Biochemist: Which surface does this minibinder cover on the nascent polypeptide-associated complex protein of Aeropyrum pernix?

Structural biologist: A largely hydrophobic patch formed by the N-terminal helix, neighbouring strands and their loops. All structures and effects here are computed predictions, untested by experiment.

Biochemist: The target sequence is: MLPVNPRDLEKMMRRLGIKVEQLSADEARIVLGSGETMVFRSPTVIVMRAKGQPPMVYLVGDYTVEKPREETAAEITEEDVALVAEQAGVSMEEARKALEESGGDIAEAILRLKGEE

The 94-residue starting binder is: SEEEELKQYLELLDEKVQVILEGAVEESKGLYRLLLEKIKEINYENSVEGWRELAEAVGSFMKENPELVDFEMLYLDAFIFFVLGILEFQAARQ

Here is the predicted structure of the unmutated complex.
């Protein structure tokens, strides 16, 4: 007998009003109270929801821990702006605005711009 | 009701574990047989303790046998923790 298809598990849980979704995630980050961040690469992520209950997220995978860096506003350089503009396919002006809104975080700025499309 | 919901959760878990056991590799069958035994002991009065024991059994197995962990076991573990969370939340409100 072949193992049960994961979607069969989802169907069985749905009978009880439990919605189950496995997310395709390239990365997950958990920012801890200490300021440290757990960084998971390509983790298994399962979200479960039921009426009247908080949703639950199961996050499974190896991770590394990043220490917090000294908190200063990240300097936004013209090189940063050009990189965001190129990667997101937007103008330098739009890239600068997104970087300012993201506190200088290039990856976040790119993601925001692509999600707005 | 809460008691009806618990019964439904137990029936689903029992049904699922039986199906998994039929297809499980020999090294994992002991876990699933243990779960079936523990499920039979759970009732409304000991639900939080009983589901906590289920979670512990799966967690311990996965820790001791990481090479045997597959998606079926992960989803089962996730479901057990989800139900335990519901039961613990309800108990804290009483």
């Amino acid at each position: 007998m072949l193992p049960v298809n994961p979607r069969d598990l989802e169907k069985m849980m749905r009978r009880l009003g439990i919605k189950v979704e496995q997310l395709s995630a390239d990365e997950a980050r958990i920012v801890l109270g200490s300021g440290e961040t757990m960084v998971f690469r390509s983790p298994t992520v399962i979200v479960m929801r039921a009426k009247g209950q908080p949703p639950m997220v199961y996050l499974v995978g190896d991770y590394t821990v990043e220490k917090p860096r000294e908190e200063t506003a990240a300097e936004i350089t013209e090189e940063d702006v050009a990189l965001v503009a190129e990667q997101a396919g937007v103008s330098m002006e739009e890239a600068r605005k997104a970087l300012e809104e993201s506190g200088g975080d290039i990856a976040e700025a790119i993601l925001r711009l692509k999600g707005e499309e | 009701s809460e008691e009806e919901e618990l019964k439904q959760y137990l029936e689903l878990l029992d049904e699922k574990v039986q199906v998994i056991l039929e297809g499980a590799v020999e090294e994992s069958k002991g876990l699933y047989r243990l779960l079936l035994e523990k499920i039979k002991e759970i009732n409304y009065e000991n639900s939080v303790e009983g589901w906590r024991e289920l979670a512990e059994a799966v967690g311990s197995f996965m820790k001791e046998n990481p090479e045997l962990v597959d998606f079926e076991m992960l989803y089962l573990d996730a479901f057990i923790f989800f139900v335990l969370g519901i039961l613990e939340f309800q108990a804290a409100r009483q």

Mutations are always in the binder, and their contact partners in the target. How would you describe the impact of the first round, E22F in helix 1 with F79Y in helix 4?

Structural biologist: Negligible, most likely. Neither the start nor this variant can be placed reliably on the target, so there are no contacts to interpret. The start stays.

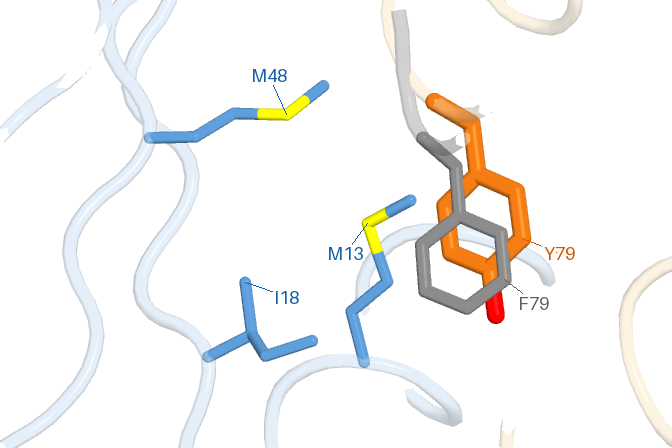
F79Y with target Met13, Ile18 and Met48; close-ups show the old side chain gray, the new one orange and target residues blue. Throughout, dashed lines are the polar contacts of just the one model drawn; a bond that most other predictions lack is treated as absent in the text.

Biochemist: Is K16M in helix 1, with G85L in helix 4, predicted to strengthen or weaken binding?

Structural biologist: Neither; predicted binding stays equally poor. Two more hydrophobic side chains still give no dependable binding mode, and both are dropped.

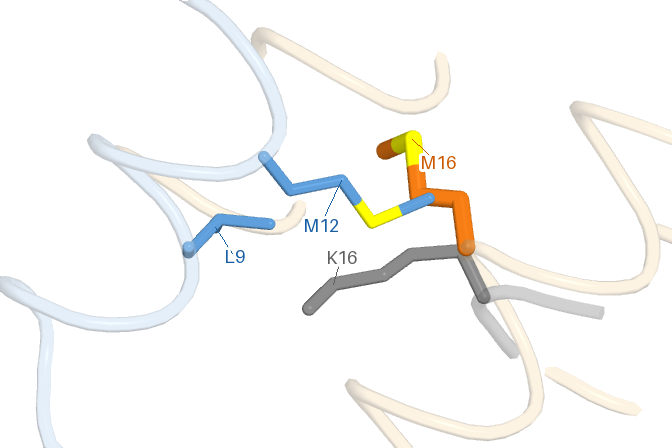
K16M with target Leu9 and Met12, the old binder overlaid on the new pose.

Biochemist: Would F71E, replacing a helix 4 ring whose partners are uncertain, be expected to raise or lower binding?

Structural biologist: Raise it, most likely, making this the best design so far. The binder now takes a defined position, although Glu71 only grazes Gln22. With so little contact, the gain may come mainly from removing the bulky ring.

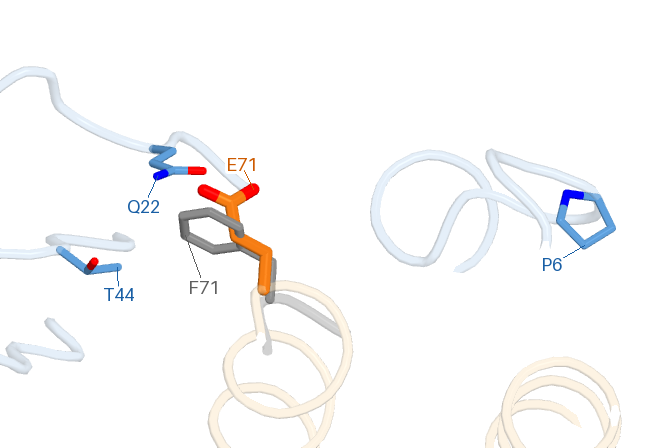
F71E with target Pro6, Gln22 and Thr44.

Biochemist: Binder Gln8 rests on Leu16, while Tyr75 lies against Ile46 and Gln22, hydrogen bonding to the latter. Do Q8W and Y75D improve, impair or maintain binding?

Structural biologist: They likely impair it, and are discarded. The model no longer places the binder reliably. Putting a short, charged aspartate where a ring meets hydrophobic surface is a plausible cause, but the large tryptophan could contribute.

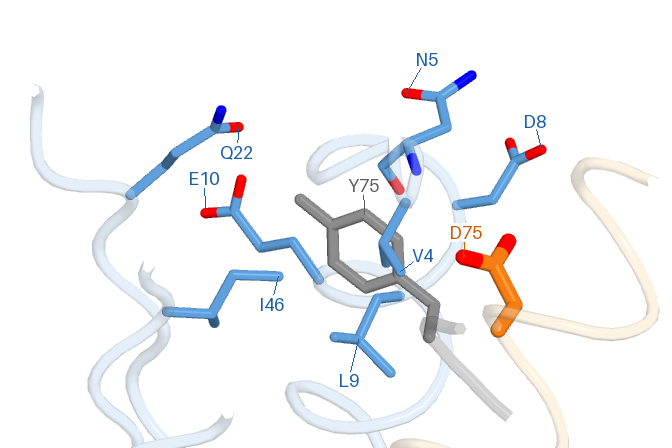
Y75D with target residues including Leu9, Glu10, Gln22 and Ile46.

Biochemist: In helix 1, Leu12 touches Met12 and Leu16 of the target, and Lys16 touches Leu9 and Met12. What is the impact of L12V with K16M?

Structural biologist: Strongly positive, the predictions say, and both carry forward. Val12 keeps its partners, and Met16 adds Met13. Binder Glu15 gains a salt bridge to Arg15, Val19 reaches Met12 and Ile20 reaches Leu9, while Gln8 leaves Leu16. A smaller side chain and one less charge probably let the hydrophobic helix faces fit together, though neither mutation can take sole credit.

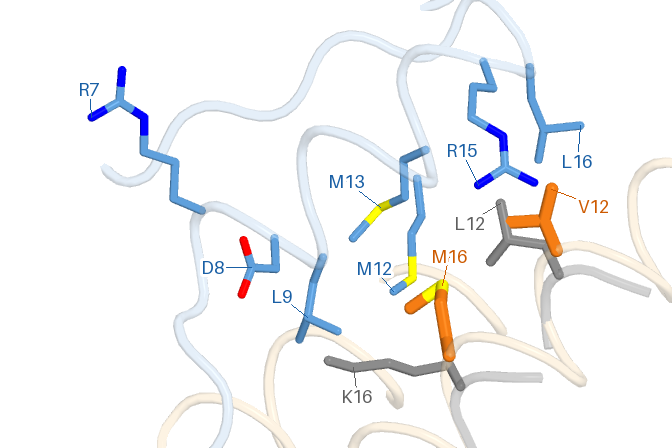
L12V and K16M with target residues including Leu9, Met12, Met13, Arg15 and Leu16.

Biochemist: Glu72 in helix 4 lies against Val4 and Leu9. Does E72A strengthen or weaken binding?

Structural biologist: It is predicted to weaken it greatly, so Glu72 stays. The binder's placement becomes uncertain. Alanine may be too small to supply the packing that glutamate's methylene groups provide.

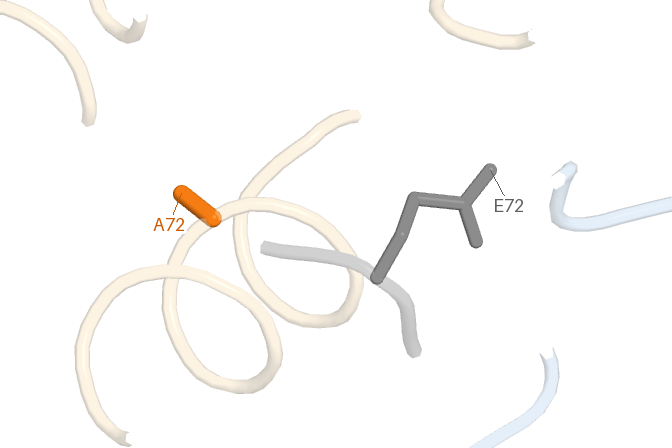
E72A, with the old binder overlaid on the new pose.

Biochemist: Binder Tyr9 touches Leu16, and Leu74 sits on Thr44 and Tyr58 in the target's strands. Would Y9V with L74F raise or lower binding?

Structural biologist: Lower it, the model suggests, so neither is kept. Val9 still touches Leu16, and Phe74 adds Val60. Binder Glu72 gains Asn5 and Phe79 gains Met48, but Ile20 and Tyr75 both lose Leu9. The ring may shift the binder off the target's helix, though shrinking Tyr9 could also matter.

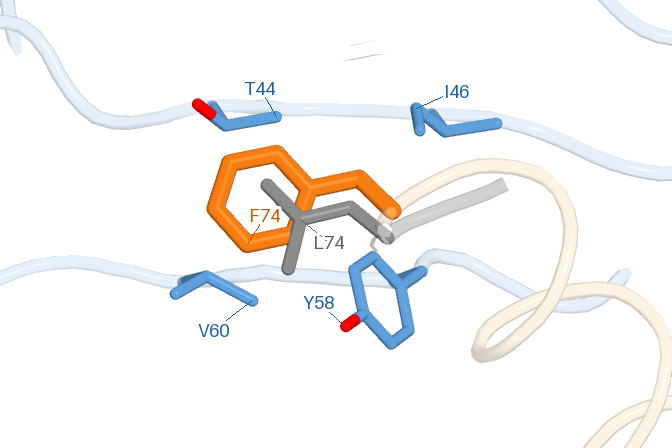
L74F with target Thr44, Ile46, Tyr58 and Val60.

Biochemist: Further along helix 4, Phe81 brushes Met56 and Phe89 has no consistent partner. What is your estimate for F81H with F89R?

Structural biologist: Predicted binding improves slightly, giving a new best design so far. His81 still only brushes Met56, while Arg89 hydrogen bonds to Gln53 and rests on Pro54. A long polar side chain seems suited to that target loop, although the two mutations arrive together.

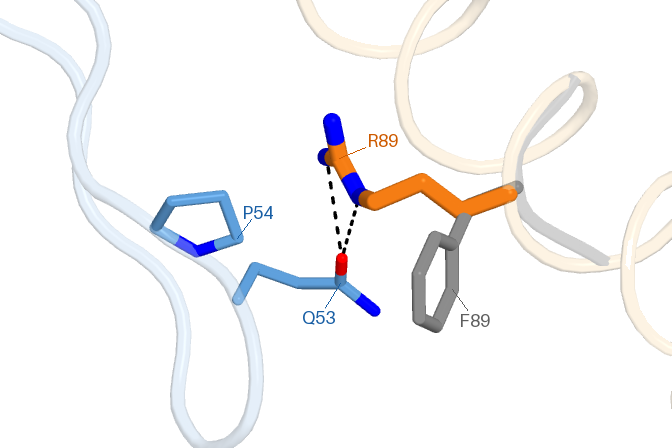
F89R with target Gln53 and Pro54.

Biochemist: Binder Glu71 now touches Pro6 and hydrogen bonds to Gln22. How would you describe the impact of E71V?

Structural biologist: Negligible, most likely, so Glu71 stays. Valine keeps Pro6, but neither it nor binder Tyr75 bonds to Gln22. Those hydrogen bonds, and the charge, appear dispensable.

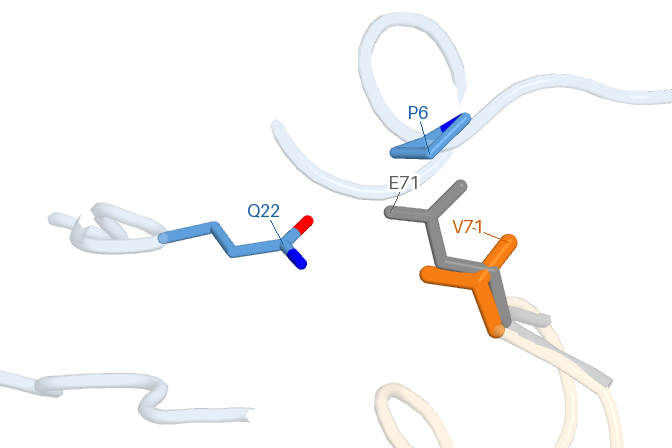
E71V with target Pro6 and Gln22.

Biochemist: Binder Glu15 touches Met12 and pairs with Arg15; Asp77 lies against Tyr58 and hydrogen bonds to it. Do E15Q and D77N strengthen or weaken binding?

Structural biologist: Neither; predicted binding stays about the same, and the acids remain. Both amides preserve the packing, with Gln15 hydrogen bonding to Arg15 and Asn77 to Tyr58. Shape and hydrogen bonding probably matter more here than charge.

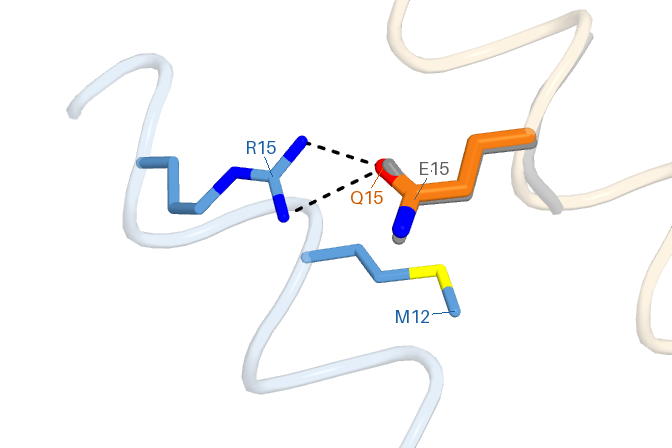
E15Q with target Met12 and Arg15.

Biochemist: Binder Ile20 contacts Leu9, and Arg89 holds Gln53 and Pro54. Would I20Y with R89F raise or lower binding?

Structural biologist: They are expected to lower it, and are dropped. Tyr20 adds Val4, and binder Glu72 gains Pro3 and a bond to Val4's backbone. However, Met16 and Val19 lose target Met12, Val19 also loses Val4, and Phe89 merely skims Gln53. Tyrosine may disturb the seating of helix 1, while phenylalanine cannot make arginine's hydrogen bond.

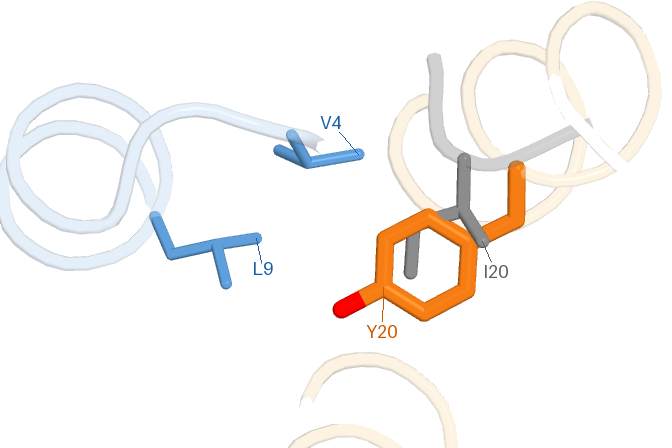
I20Y with target Val4 and Leu9.

Biochemist: Binder Leu74 currently spans Thr44, Tyr58 and Val60. Does L74N improve, impair or maintain binding?

Structural biologist: It likely maintains predicted binding, and leucine stays. Asparagine touches only Tyr58, suggesting that the other two contacts contribute little.

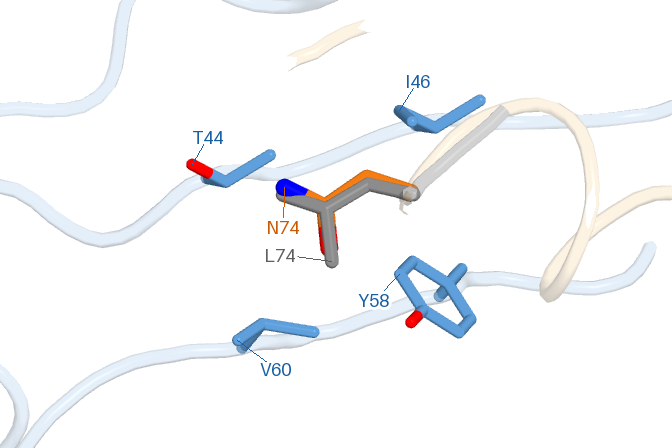
L74N with target Thr44, Ile46, Tyr58 and Val60.

Biochemist: Ala78 in helix 4 faces Met48 and Tyr58. What impact does A78F have?

Structural biologist: Negative, most likely, so alanine stays. The ring also reaches Ile46, Val47, Met56 and Val57, but binder Leu74 loses Thr44 and Tyr75 its bond to Gln22. Since those losses are tolerated in other rounds, crowding between helix and strands is the likelier cause. More contacts need not mean a better fit.

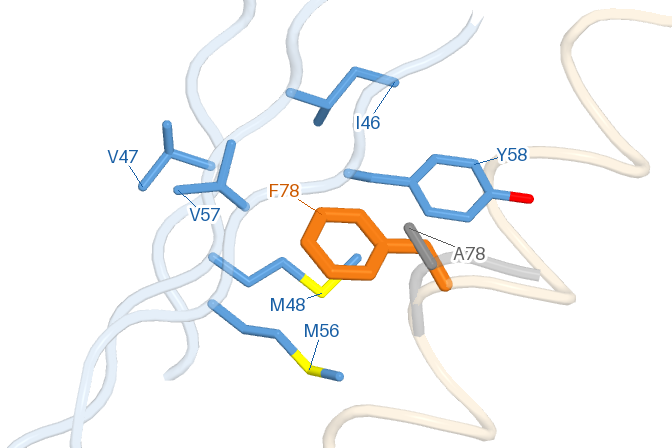
A78F with target Ile46, Val47, Met48, Met56, Val57 and Tyr58.

Biochemist: Binder Val19 sits on Val4 and Met12, and Glu71 meets Pro6 and Gln22. Is V19S with E71N predicted to strengthen or weaken binding?

Structural biologist: Neither, so the design is unchanged. Ser19 only grazes its partners, Asn71 keeps just the Gln22 bond, and binder Glu72 loses Val4. Both mutated positions seem to tolerate small polar residues.

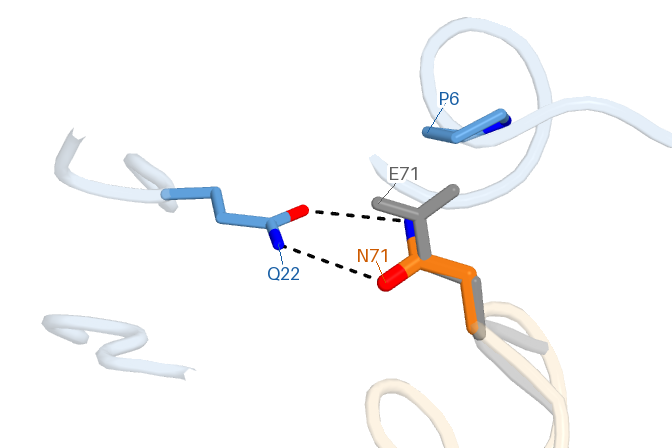
E71N with target Pro6 and Gln22.

Biochemist: Would D77Y, replacing the aspartate that hydrogen bonds to Tyr58, raise or lower binding?

Structural biologist: Lower it, by prediction, so Asp77 stays. Tyrosine touches Tyr58 without that bond. Binder His81 bonds to Tyr58 instead and settles on Met56, and Ile20 gains Val4, but Leu74 loses Thr44 and Tyr58. A short polar residue probably fits here with less rearrangement.

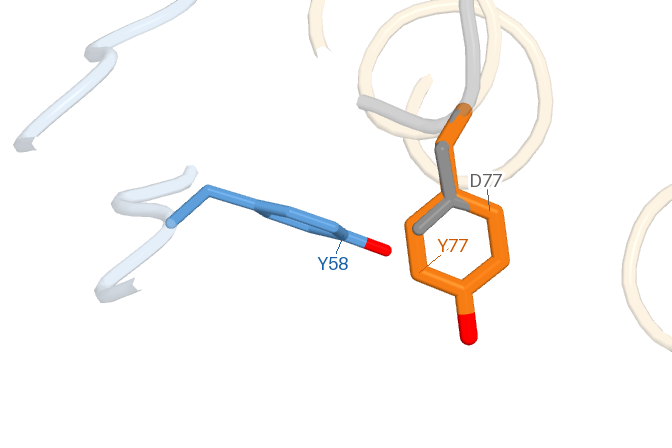
D77Y with target Tyr58.

Biochemist: L74F with D77L alters both the leucine on Thr44, Tyr58 and Val60 and that same aspartate. Your estimate?

Structural biologist: The pair likely impairs modelled binding and is set aside. Phe74 retains only Val60, and Leu77 touches Tyr58 without a hydrogen bond. Binder His81 now leans on Met56 and Tyr58, apparently without compensating. Either the ring's bulk or the missing bond could be responsible.

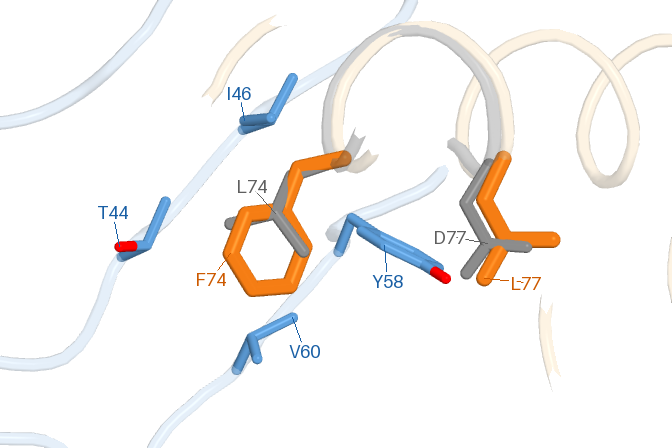
L74F and D77L with target Thr44, Ile46, Tyr58 and Val60.

Biochemist: Binder Glu22 hardly reaches Met1, while Phe82 nestles among Ile18, Met48, Arg49, Ala50 and Met56. How would you describe the impact of E22M with F82M?

Structural biologist: Negligible, most likely, and neither is adopted. Met22 settles against Met1, while Met82 gives up Ile18 and Ala50. Flexible, hydrophobic methionine may substitute adequately for the ring, or a gain and a loss may cancel.

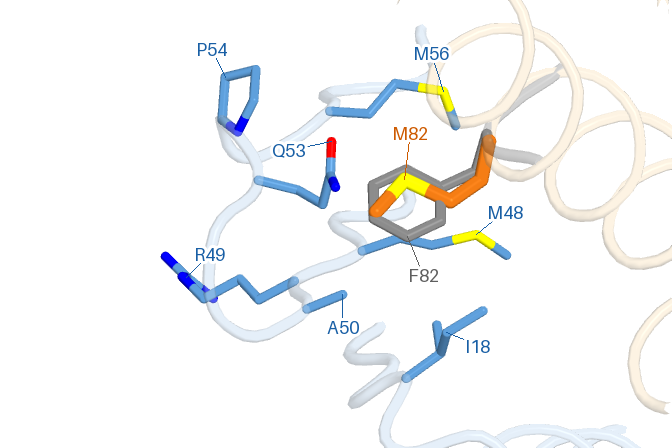
F82M with target residues including Ile18, Met48, Arg49, Ala50 and Met56.

Biochemist: Binder Glu72 touches Val4 and Leu9, and Leu74 covers Thr44, Tyr58 and Val60. Do E72P and L74I strengthen or weaken binding?

Structural biologist: Neither; predicted binding is about the same, so the best design so far stands. Pro72 keeps Val4, and Ile74 keeps Tyr58. Position 72 apparently needs no charge, and proline's ring may offer packing that alanine cannot.

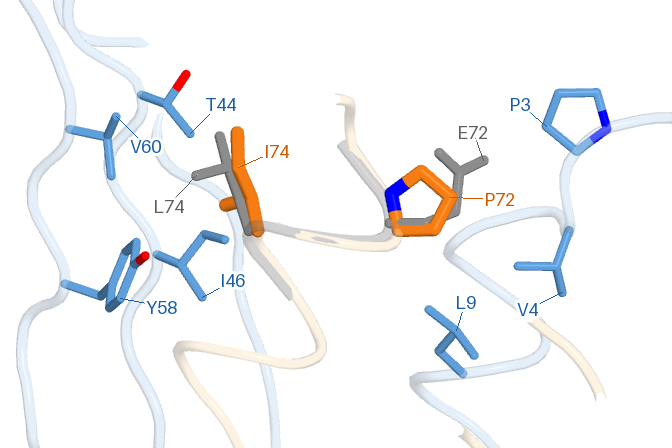
E72P and L74I with target residues including Val4, Leu9, Thr44, Tyr58 and Val60.

Biochemist: With binder Ile20 against Leu9 and Asp77 bonded to Tyr58, would I20V plus D77W raise or lower binding?

Structural biologist: They are expected to lower it, and are not kept. Val20 retains Leu9, while Trp77 touches Tyr58 without the bond. Target Tyr58 instead bonds to the binder's backbone at Ala78 and Phe82, and trades contact with Leu74 for His81. Bulk at 77 again seems disruptive, though I20V may contribute.

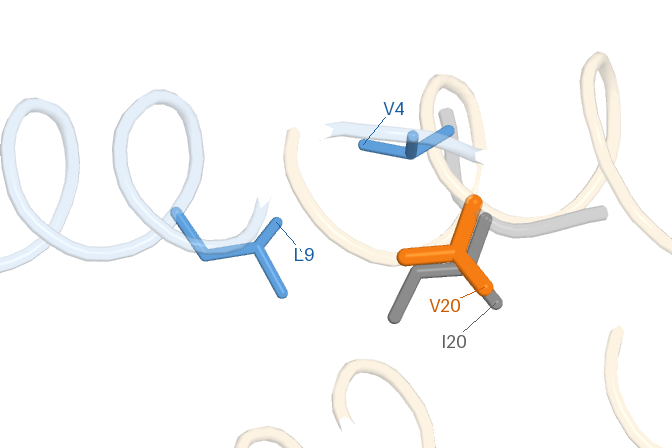
I20V with target Val4 and Leu9.

Biochemist: Which design ranks best overall?

Structural biologist: The one carrying L12V, K16M, F71E, F81H and F89R, predicted to bind far better than the start, with a confidently modelled interface: SEEEELKQYLEVLDEMVQVILEGAVEESKGLYRLLLEKIKEINYENSVEGWRELAEAVGSFMKENPELVDEEMLYLDAFIHFVLGILERQAARQ

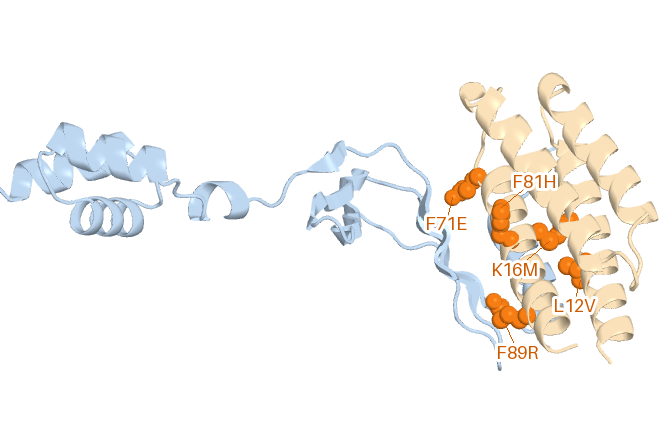
The whole final complex, with the target pale blue, the binder pale orange and side chains that differ from the start as orange spheres.

Biochemist: So what does this target want from a binder?

Structural biologist: The predictions favor two largely hydrophobic helix faces with polar edges. On binder helix 1, Val12, Met16 and Ile20 cover target Leu9, Met12, Met13 and Leu16. On helix 4, Tyr75 bridges the target's helix and strands, Phe79 meets Met13, Leu16 and Ile18, and phenylalanine or perhaps methionine at 82 covers Met48 and Met56.

They also favor a small residue at binder position 78, a short hydrogen-bonding aspartate or asparagine at 77, glutamate or proline at 72 and, tentatively, arginine at 89. Charge appears optional at 15 and 71. They disfavor phenylalanine at 71 or 78, alanine at 72 and bulky replacements at 77. On the weaker evidence of paired mutations, they also argue against rings at 20 or 74 and against aspartate at 75.